The target was the Rieske 2Fe-2S domain-containing protein from Candidatus Methanomethylicaceae.

Target sequence: MPEVKVAKVSEIPPGTKKSIKASKTRVLVSNVDGKFYATQSVCSHLNNPLFTGRLQGNTIWCDMHWAAFNVANGEVVKLPEGYSLDKIPPLKTYQIRVEGEDIIVEVPE

Starting nanobody, numbered sequentially along the chain: QVQLVESGGGLVQAGGSLRLSCAASGRDISGLSFGWFRQAPGKERDIVAAISRKLGSPYYADSVKGRFTISRDNAKNTVYLQMNSLKPEDTAVYYCNAWGGDEETGIYIDSWGQGTQVTVSS

Backbone model:
Amino acid sequence: MPEVKVAKVSEIPPGTKKSIKASKTRVLVSNVDGKFYATQSVCSHLNNPLFTGRLQGNTIWCDMHWAAFNVANGEVVKLPEGYSLDKIPPLKTYQIRVEGEDIIVEVPE
Amino acid sequence: QVQLVESGGGLVQAGGSLRLSCAASGRDISGLSFGWFRQAPGKERDIVAAISRKLGSPYYADSVKGRFTISRDNAKNTVYLQMNSLKPEDTAVYYCNAWGGDEETGIYIDSWGQGTQVTVSS
């Protein structure tokens, strides 16, 4: 699995997120109280970019239909009214670590 | 940059109504999403309602659904929260929050107002 340096730690302060193209995969990197998580960059419902949503604690809210996900494990925290889990699957997550000042993510190719 | 100023809070009896306003300045609000949040003493700031920059597909917390309505008036650069059938448990400081992002530029806006107190007496 290729490892890609996606950003420096200083580029993503606590409580913020960044959408980054790592090789051929776009990932959303979120800093939750100094801990970094990597997920797919789009909402699992209709591919709305999660970057345009709101990160609150470890929860990322999609601002199209208000689905919400835990960035640490990709699990659905909130379903929009009238939707079921089979239409809003968990977010894909990626392995992420910090080496010195560098944030490194494992992504395909 | 965007600056937000809330108004319309106050003291009201249970069953009453209030309309909160969030006046924005510094930029046109048509590209931003908005939320109303509330914080009671000793509690965390919780989302109450949100309105998307996209289709008018508002979100409401279960505790306010059917009683509160969020709306926006882009011509007045203002977002509103109509609060009906108020209960003592709605007592809190209400904050307006604006956010928006552009993946291509990496620019992300996240701005808060100062808050306005709502007190609902029984």

All structures and binding outcomes here were predicted by a computer model, not measured.

The first step was S57T in CDR2, where the serine's backbone hydrogen-bonded to target W66. With this mutation, predicted affinity held steady, so the starting design remained the template. Threonine made the same bond, as might be expected of a contact that runs through the main chain.

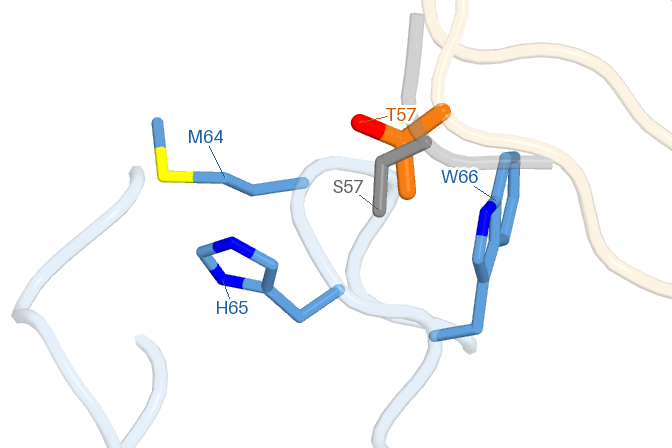
S57T near target M64, H65 and W66, with the old side chain in gray, the new one in orange and target residues in blue. Only one of the repeated predictions is pictured each time, with dashes for its possible hydrogen bonds; the discussion ignores those that don't recur across predictions.

Step 2 combined S57I with Y108E in CDR3. S57 had its backbone bond, while Y108 lay against target F51 and hydrogen-bonded to target K17 and the G53 backbone. This variant's modelled binding was weaker than the template's. I57 kept the bond and reached target H65, and E108 formed a salt bridge with K17 but lost the F51 and G53 contacts. An exposed charge pair may have been poor compensation for the ring, though I57 could also have contributed.

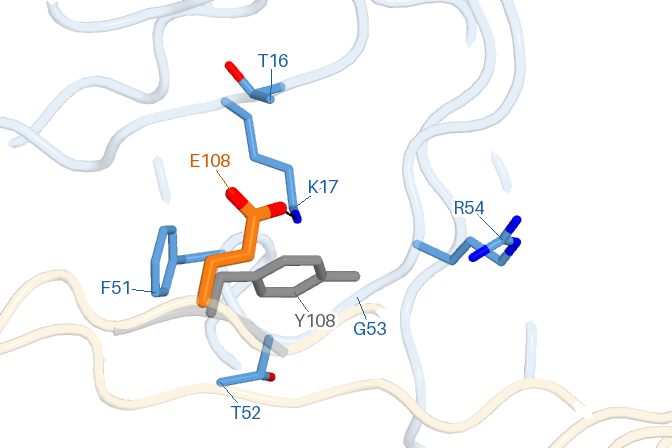
Y108E beside target K17, F51 and G53.

Next came S52N and R53T in CDR2. S52 hydrogen-bonded to the backbone of target D63 and touched W66, while R53 met target T52 and formed a salt bridge with D63. According to the model, the pair likely had no effect on binding, and the template stayed. N52 reproduced the serine's contacts, whereas T53 made no lasting ones, suggesting that the arginine's salt bridge was dispensable.

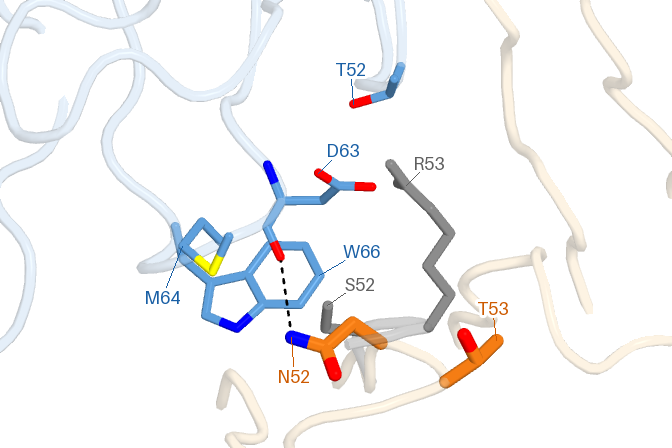
S52N and R53T with target T52, D63, M64 and W66.

Step 4 paired I51V in CDR2 with G101A in CDR3. I51 only grazed target W66, and G101 did the same at target F51 and T52. Following these mutations, the predicted complex was far less stable. The model could not place the binder reliably, leaving no contacts to interpret. Glycine allows backbone shapes that other residues resist, so CDR3 may have needed it, but neither mutation was tried alone.

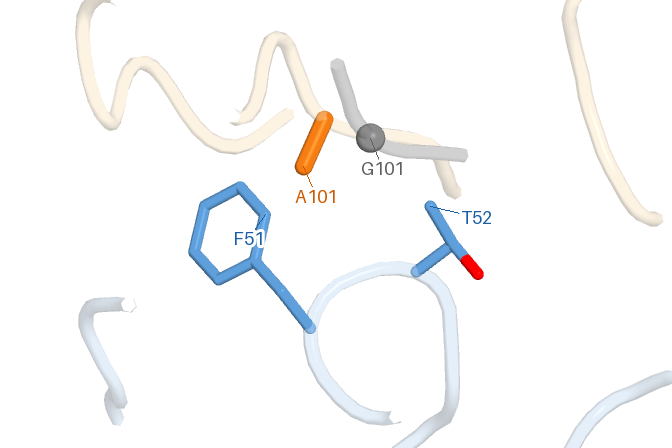
G101A next to target F51 and T52.

Step 5 brought back S57T alongside S33N in CDR1. S33 hydrogen-bonded to target D63, and S57 to target W66 through its backbone. The verdict was a probably better binder, which became the template. N33 kept the hydrogen bond and also nestled against D63, while T57 behaved as before, though binder W99 lost its bond to the target T52 backbone and binder W112 lost touch with target R54. Since S57T alone had been neutral, the gain probably came from the longer polar side chain at 33.

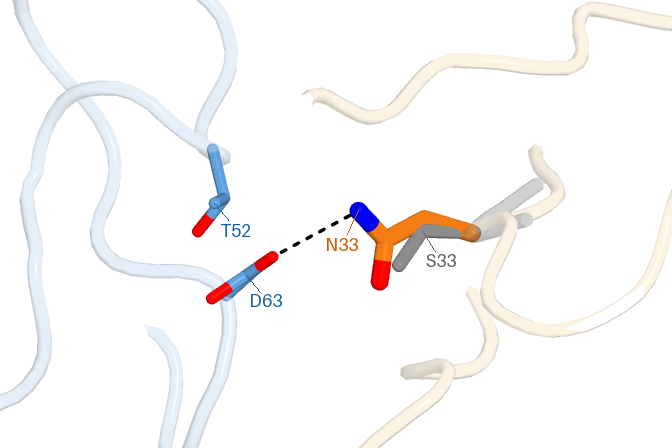
S33N beside target T52 and D63.

Step 6 introduced Y59A in CDR2 and N97Y in CDR3. Y59 rested on target W61 and W66, and N97 hydrogen-bonded to target R54. Through these mutations, predicted affinity fell sharply. No dependable binding arrangement emerged. Stripping a ring away from the tryptophans and crowding a polar contact with a bulky tyrosine were both plausible causes.

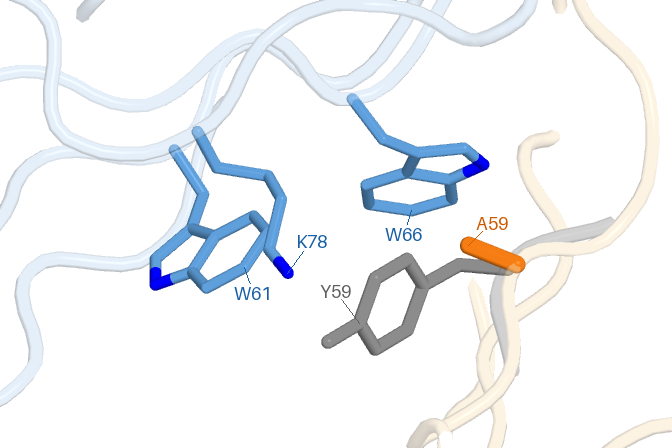
Y59A laid onto the template's pose, with target W61, W66 and K78.

In step 7, L55P in CDR2 came with G100N in CDR3. L55 brushed target M64 and H65, and G100 brushed target T52. Computed binding for this variant was weaker than for the template. The new residues still only skimmed M64 and T52, and binder W99 even regained its bond to T52, so the contacts explained little. Adding a proline or removing a glycine could have strained a loop.

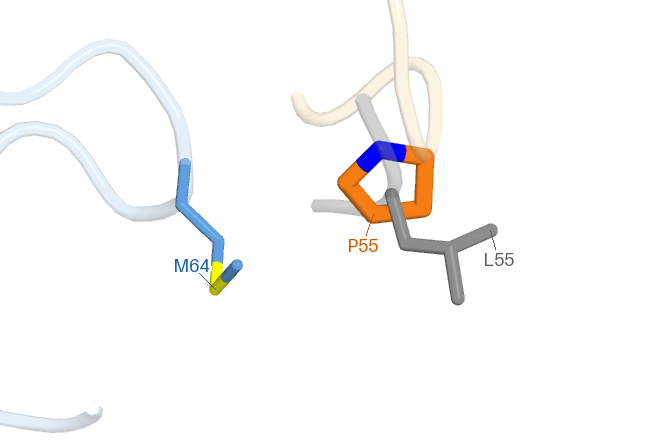
L55P near target M64.

Step 8 was W99F alone, at a CDR3 position lying against target G53, R54 and W66. The model indicated that it likely enhanced binding, and it was carried into the template. F99 retained those contacts. Elsewhere, binder N33 reached W66, binder K54 formed a salt bridge with target D63, and binder W112 returned to target R54. The smaller, wholly nonpolar ring may have let its neighbours settle closer.

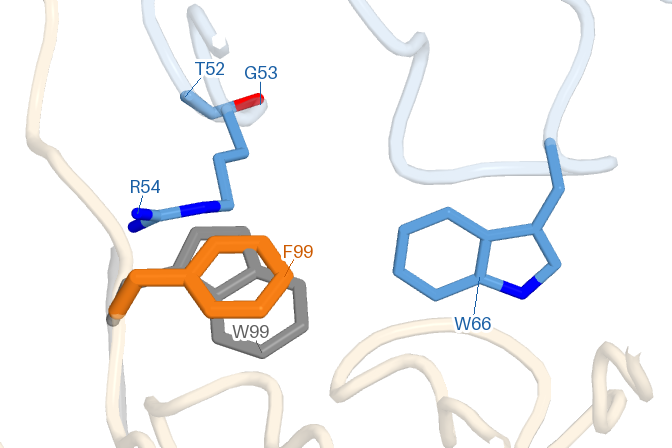
W99F among target T52, G53, R54 and W66.

Step 9 tried N33K with G106R in CDR3. By then N33 hydrogen-bonded to target D63 and the T52 backbone and touched W66, while G106 had only glancing contact with target F51. After the two mutations, the modelled complex was much less stable, and its geometry was too uncertain to read. Lysine might seem a natural partner for D63, but it may have been too long for asparagine's niche. The arginine could equally have been responsible.

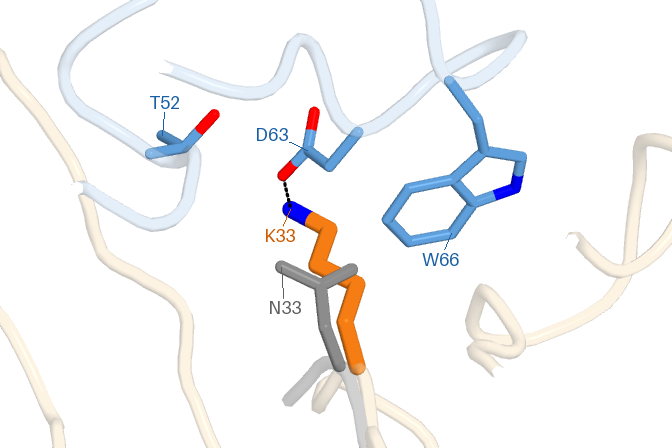
N33K with target T52, D63 and W66.

Step 10 made G31E in CDR1 and P58T in CDR2. G31 had no persistent target contact, and P58 just skimmed target W66. This was probably a better binder, and both mutations joined the template. Neither new residue engaged the target any further, but binder T57 gained a hydrogen bond to the backbone of target M64. Replacing the adjacent proline may have let CDR2 adjust, although a contribution from E31 could not be excluded.

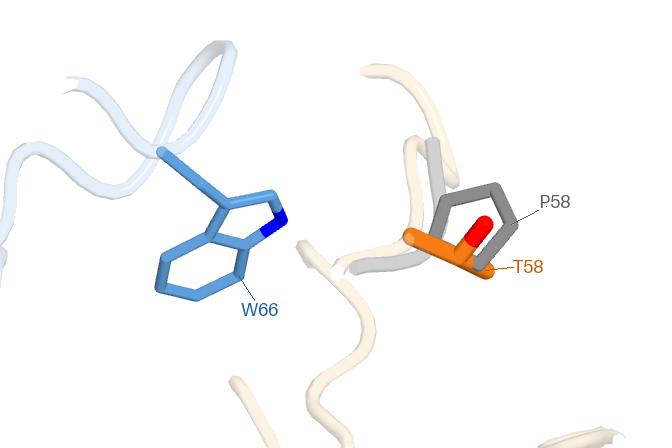
P58T beside target W66.

Step 11 changed two CDR3 residues, with G101D and D110L. G101 sat at the edge of target F51 and T52, and D110 formed a salt bridge with target R54. These mutations brought a steep drop in predicted affinity, and the model found no convincing placement for the binder. Leucine could not replace the charge pairing, and this was the second large loss involving G101, although again with another mutation present.

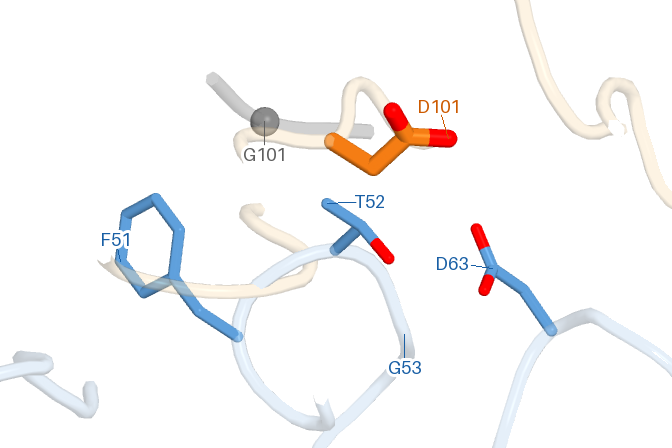
G101D laid onto the template's pose, with target F51, T52, G53 and D63.

Step 12 combined S52I with E103L in CDR3. S52 bonded to the target D63 backbone and touched W66, while E103 hydrogen-bonded to target S19 and lay along P49 and F51. The variant's predicted binding was far weaker than the template's. Both replacements kept some nonpolar contact but lost the hydrogen bonds, and binder N33 lost its bond to target T52 and its close fit against D63 and W66. These sites seemed to need polar groups, consistent with asparagine having been tolerated at 52.

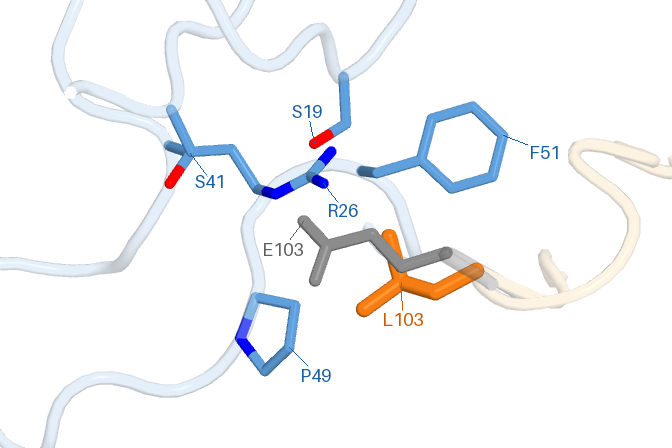
E103L near target S19, P49 and F51.

Step 13 was R53S with Y108I. R53 now scarcely reached target T52, whereas Y108 covered target F51, T52 and G53 and hydrogen-bonded to K17 and the G53 backbone. Going by the model, the pair likely diminished binding. S53 had no steady partner, I108 retained only F51, and binder E103 slipped off target P49. Because R53 had been replaced harmlessly in step 3, the tyrosine was the likelier loss. Neither glutamate nor isoleucine had reproduced its combination of ring and hydrogen bonding.

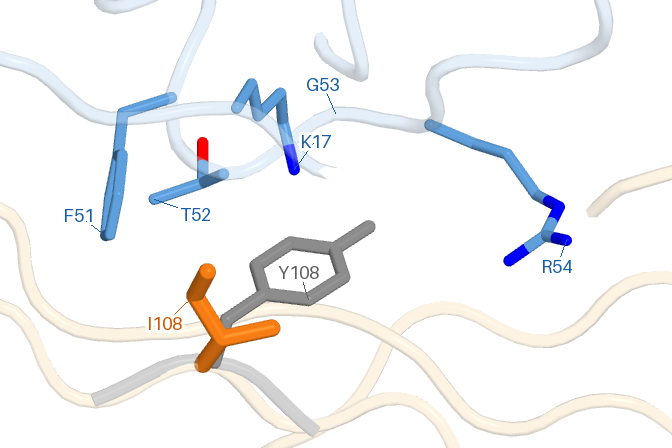
Y108I with target K17, F51, T52 and G53.

Step 14 introduced I51S and T57S. I51 lightly touched target W66, and T57 hydrogen-bonded to the target M64 backbone and, through its own backbone, to W66. Afterwards the computed complex was about equally stable, so the template was unchanged. S51 remained peripheral, and S57 kept the threonine's bonds while adding a further link to W66. Either small hydroxyl residue appeared to suit 57. The tolerance at 51 also pointed towards G101A as the problem in step 4.

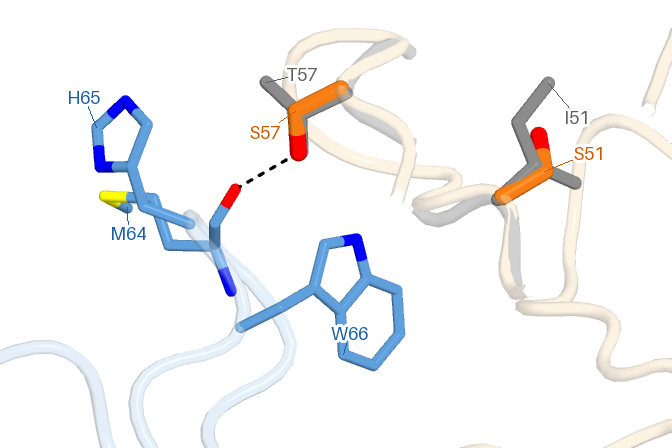
T57S and I51S near target M64, H65 and W66.

Step 15 paired L55Y with Y59I. L55 leaned on target M64, and Y59 on target W61 and W66. The result was probably a worse binder. Y55 kept M64 and added a hydrogen bond to target N48, but I59 lost W61, and binder K54 lost its hold on target T52 and D63. Isoleucine may have been too small to span the tryptophans, or the bulkier Y55 may have displaced its lysine neighbour.

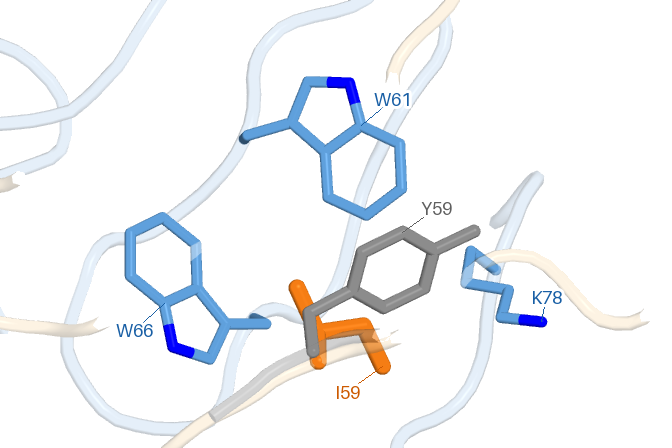
Y59I with target W61, W66 and K78.

Step 16 was F99Y, where the phenylalanine sat against target G53, R54 and W66. With this single mutation, predicted affinity fell. Y99 touched the same residues, but binder N33 lost its contacts with target T52 and W66, and binder Y108 lost its bond to target K17. As with tryptophan, a larger side chain carrying a polar group seemed to fit less well and disturb the surrounding residues.

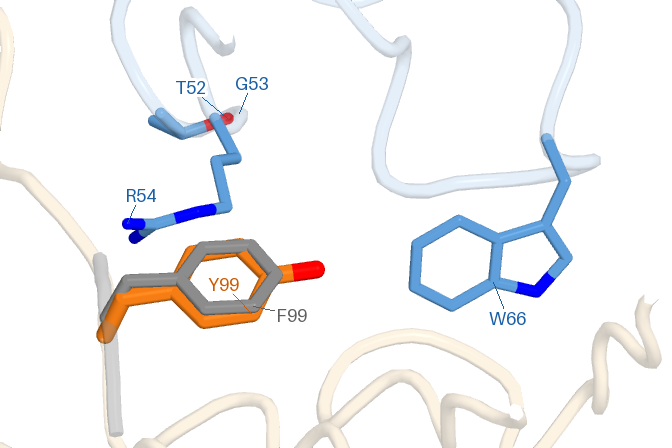
F99Y among target T52, G53, R54 and W66.

Step 17 combined Y59Q with G106R. Y59 lay on target W61 and W66, and G106 grazed target F51. This variant was predicted to bind far more weakly than the template. Q59 still reached both tryptophans, though without an aromatic face. R106 pressed against F51 and target R26, bringing like charges together, and binder E103 lost its contacts with target S19 and P49. Repulsion and crowding by the arginine could have contributed both here and in step 9, but it was never separated from a second mutation.

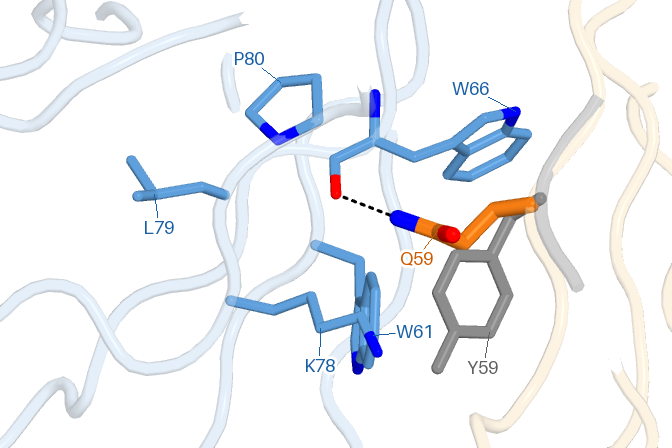
Y59Q with target W61, W66, K78, L79 and P80.

The best design overall was the template from step 10, carrying G31E, S33N, S57T, P58T and W99F. It was predicted to bind far better than the starting nanobody, with a confidently modelled interface.

Final sequence: QVQLVESGGGLVQAGGSLRLSCAASGRDISELNFGWFRQAPGKERDIVAAISRKLGTTYYADSVKGRFTISRDNAKNTVYLQMNSLKPEDTAVYYCNAFGGDEETGIYIDSWGQGTQVTVSS

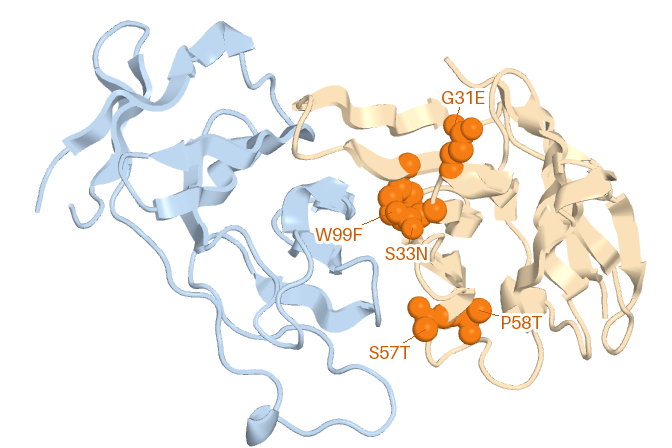
The final complex, with the target in pale blue, the binder in pale orange and side chains that differ from the start as orange spheres.

For this target, the predictions favored aromatic side chains at three binder positions: phenylalanine at 99 against target G53, R54 and W66, tyrosine at 59 across target W61 and W66, and tyrosine at 108 along target F51 to G53, bonding to K17. The evidence was cleanest at 99, where phenylalanine outperformed both tryptophan and tyrosine as a single change.

Around those rings, the model preferred polar partners. Binder N33, a small hydrogen-bonding residue at 52 and K54 surrounded target D63, while serine or threonine at 57 bonded to target M64 and W66. Binder E103 engaged target S19, and binder N97 and D110 held target R54, supported by framework F37 and W112. Binder positions 51 and 53 looked permissive, and E31 and T58 helped as a pair without close contacts of their own.

The predictions argued against swapping hydrogen-bonding or charged residues for hydrophobic ones at 52, 103 and 110, removing the rings at 59 and 108, replacing the CDR3 glycines at 100, 101 and 106, and putting a positive charge beside target R26. Those warnings all came from paired mutations, so the share belonging to each position remained uncertain.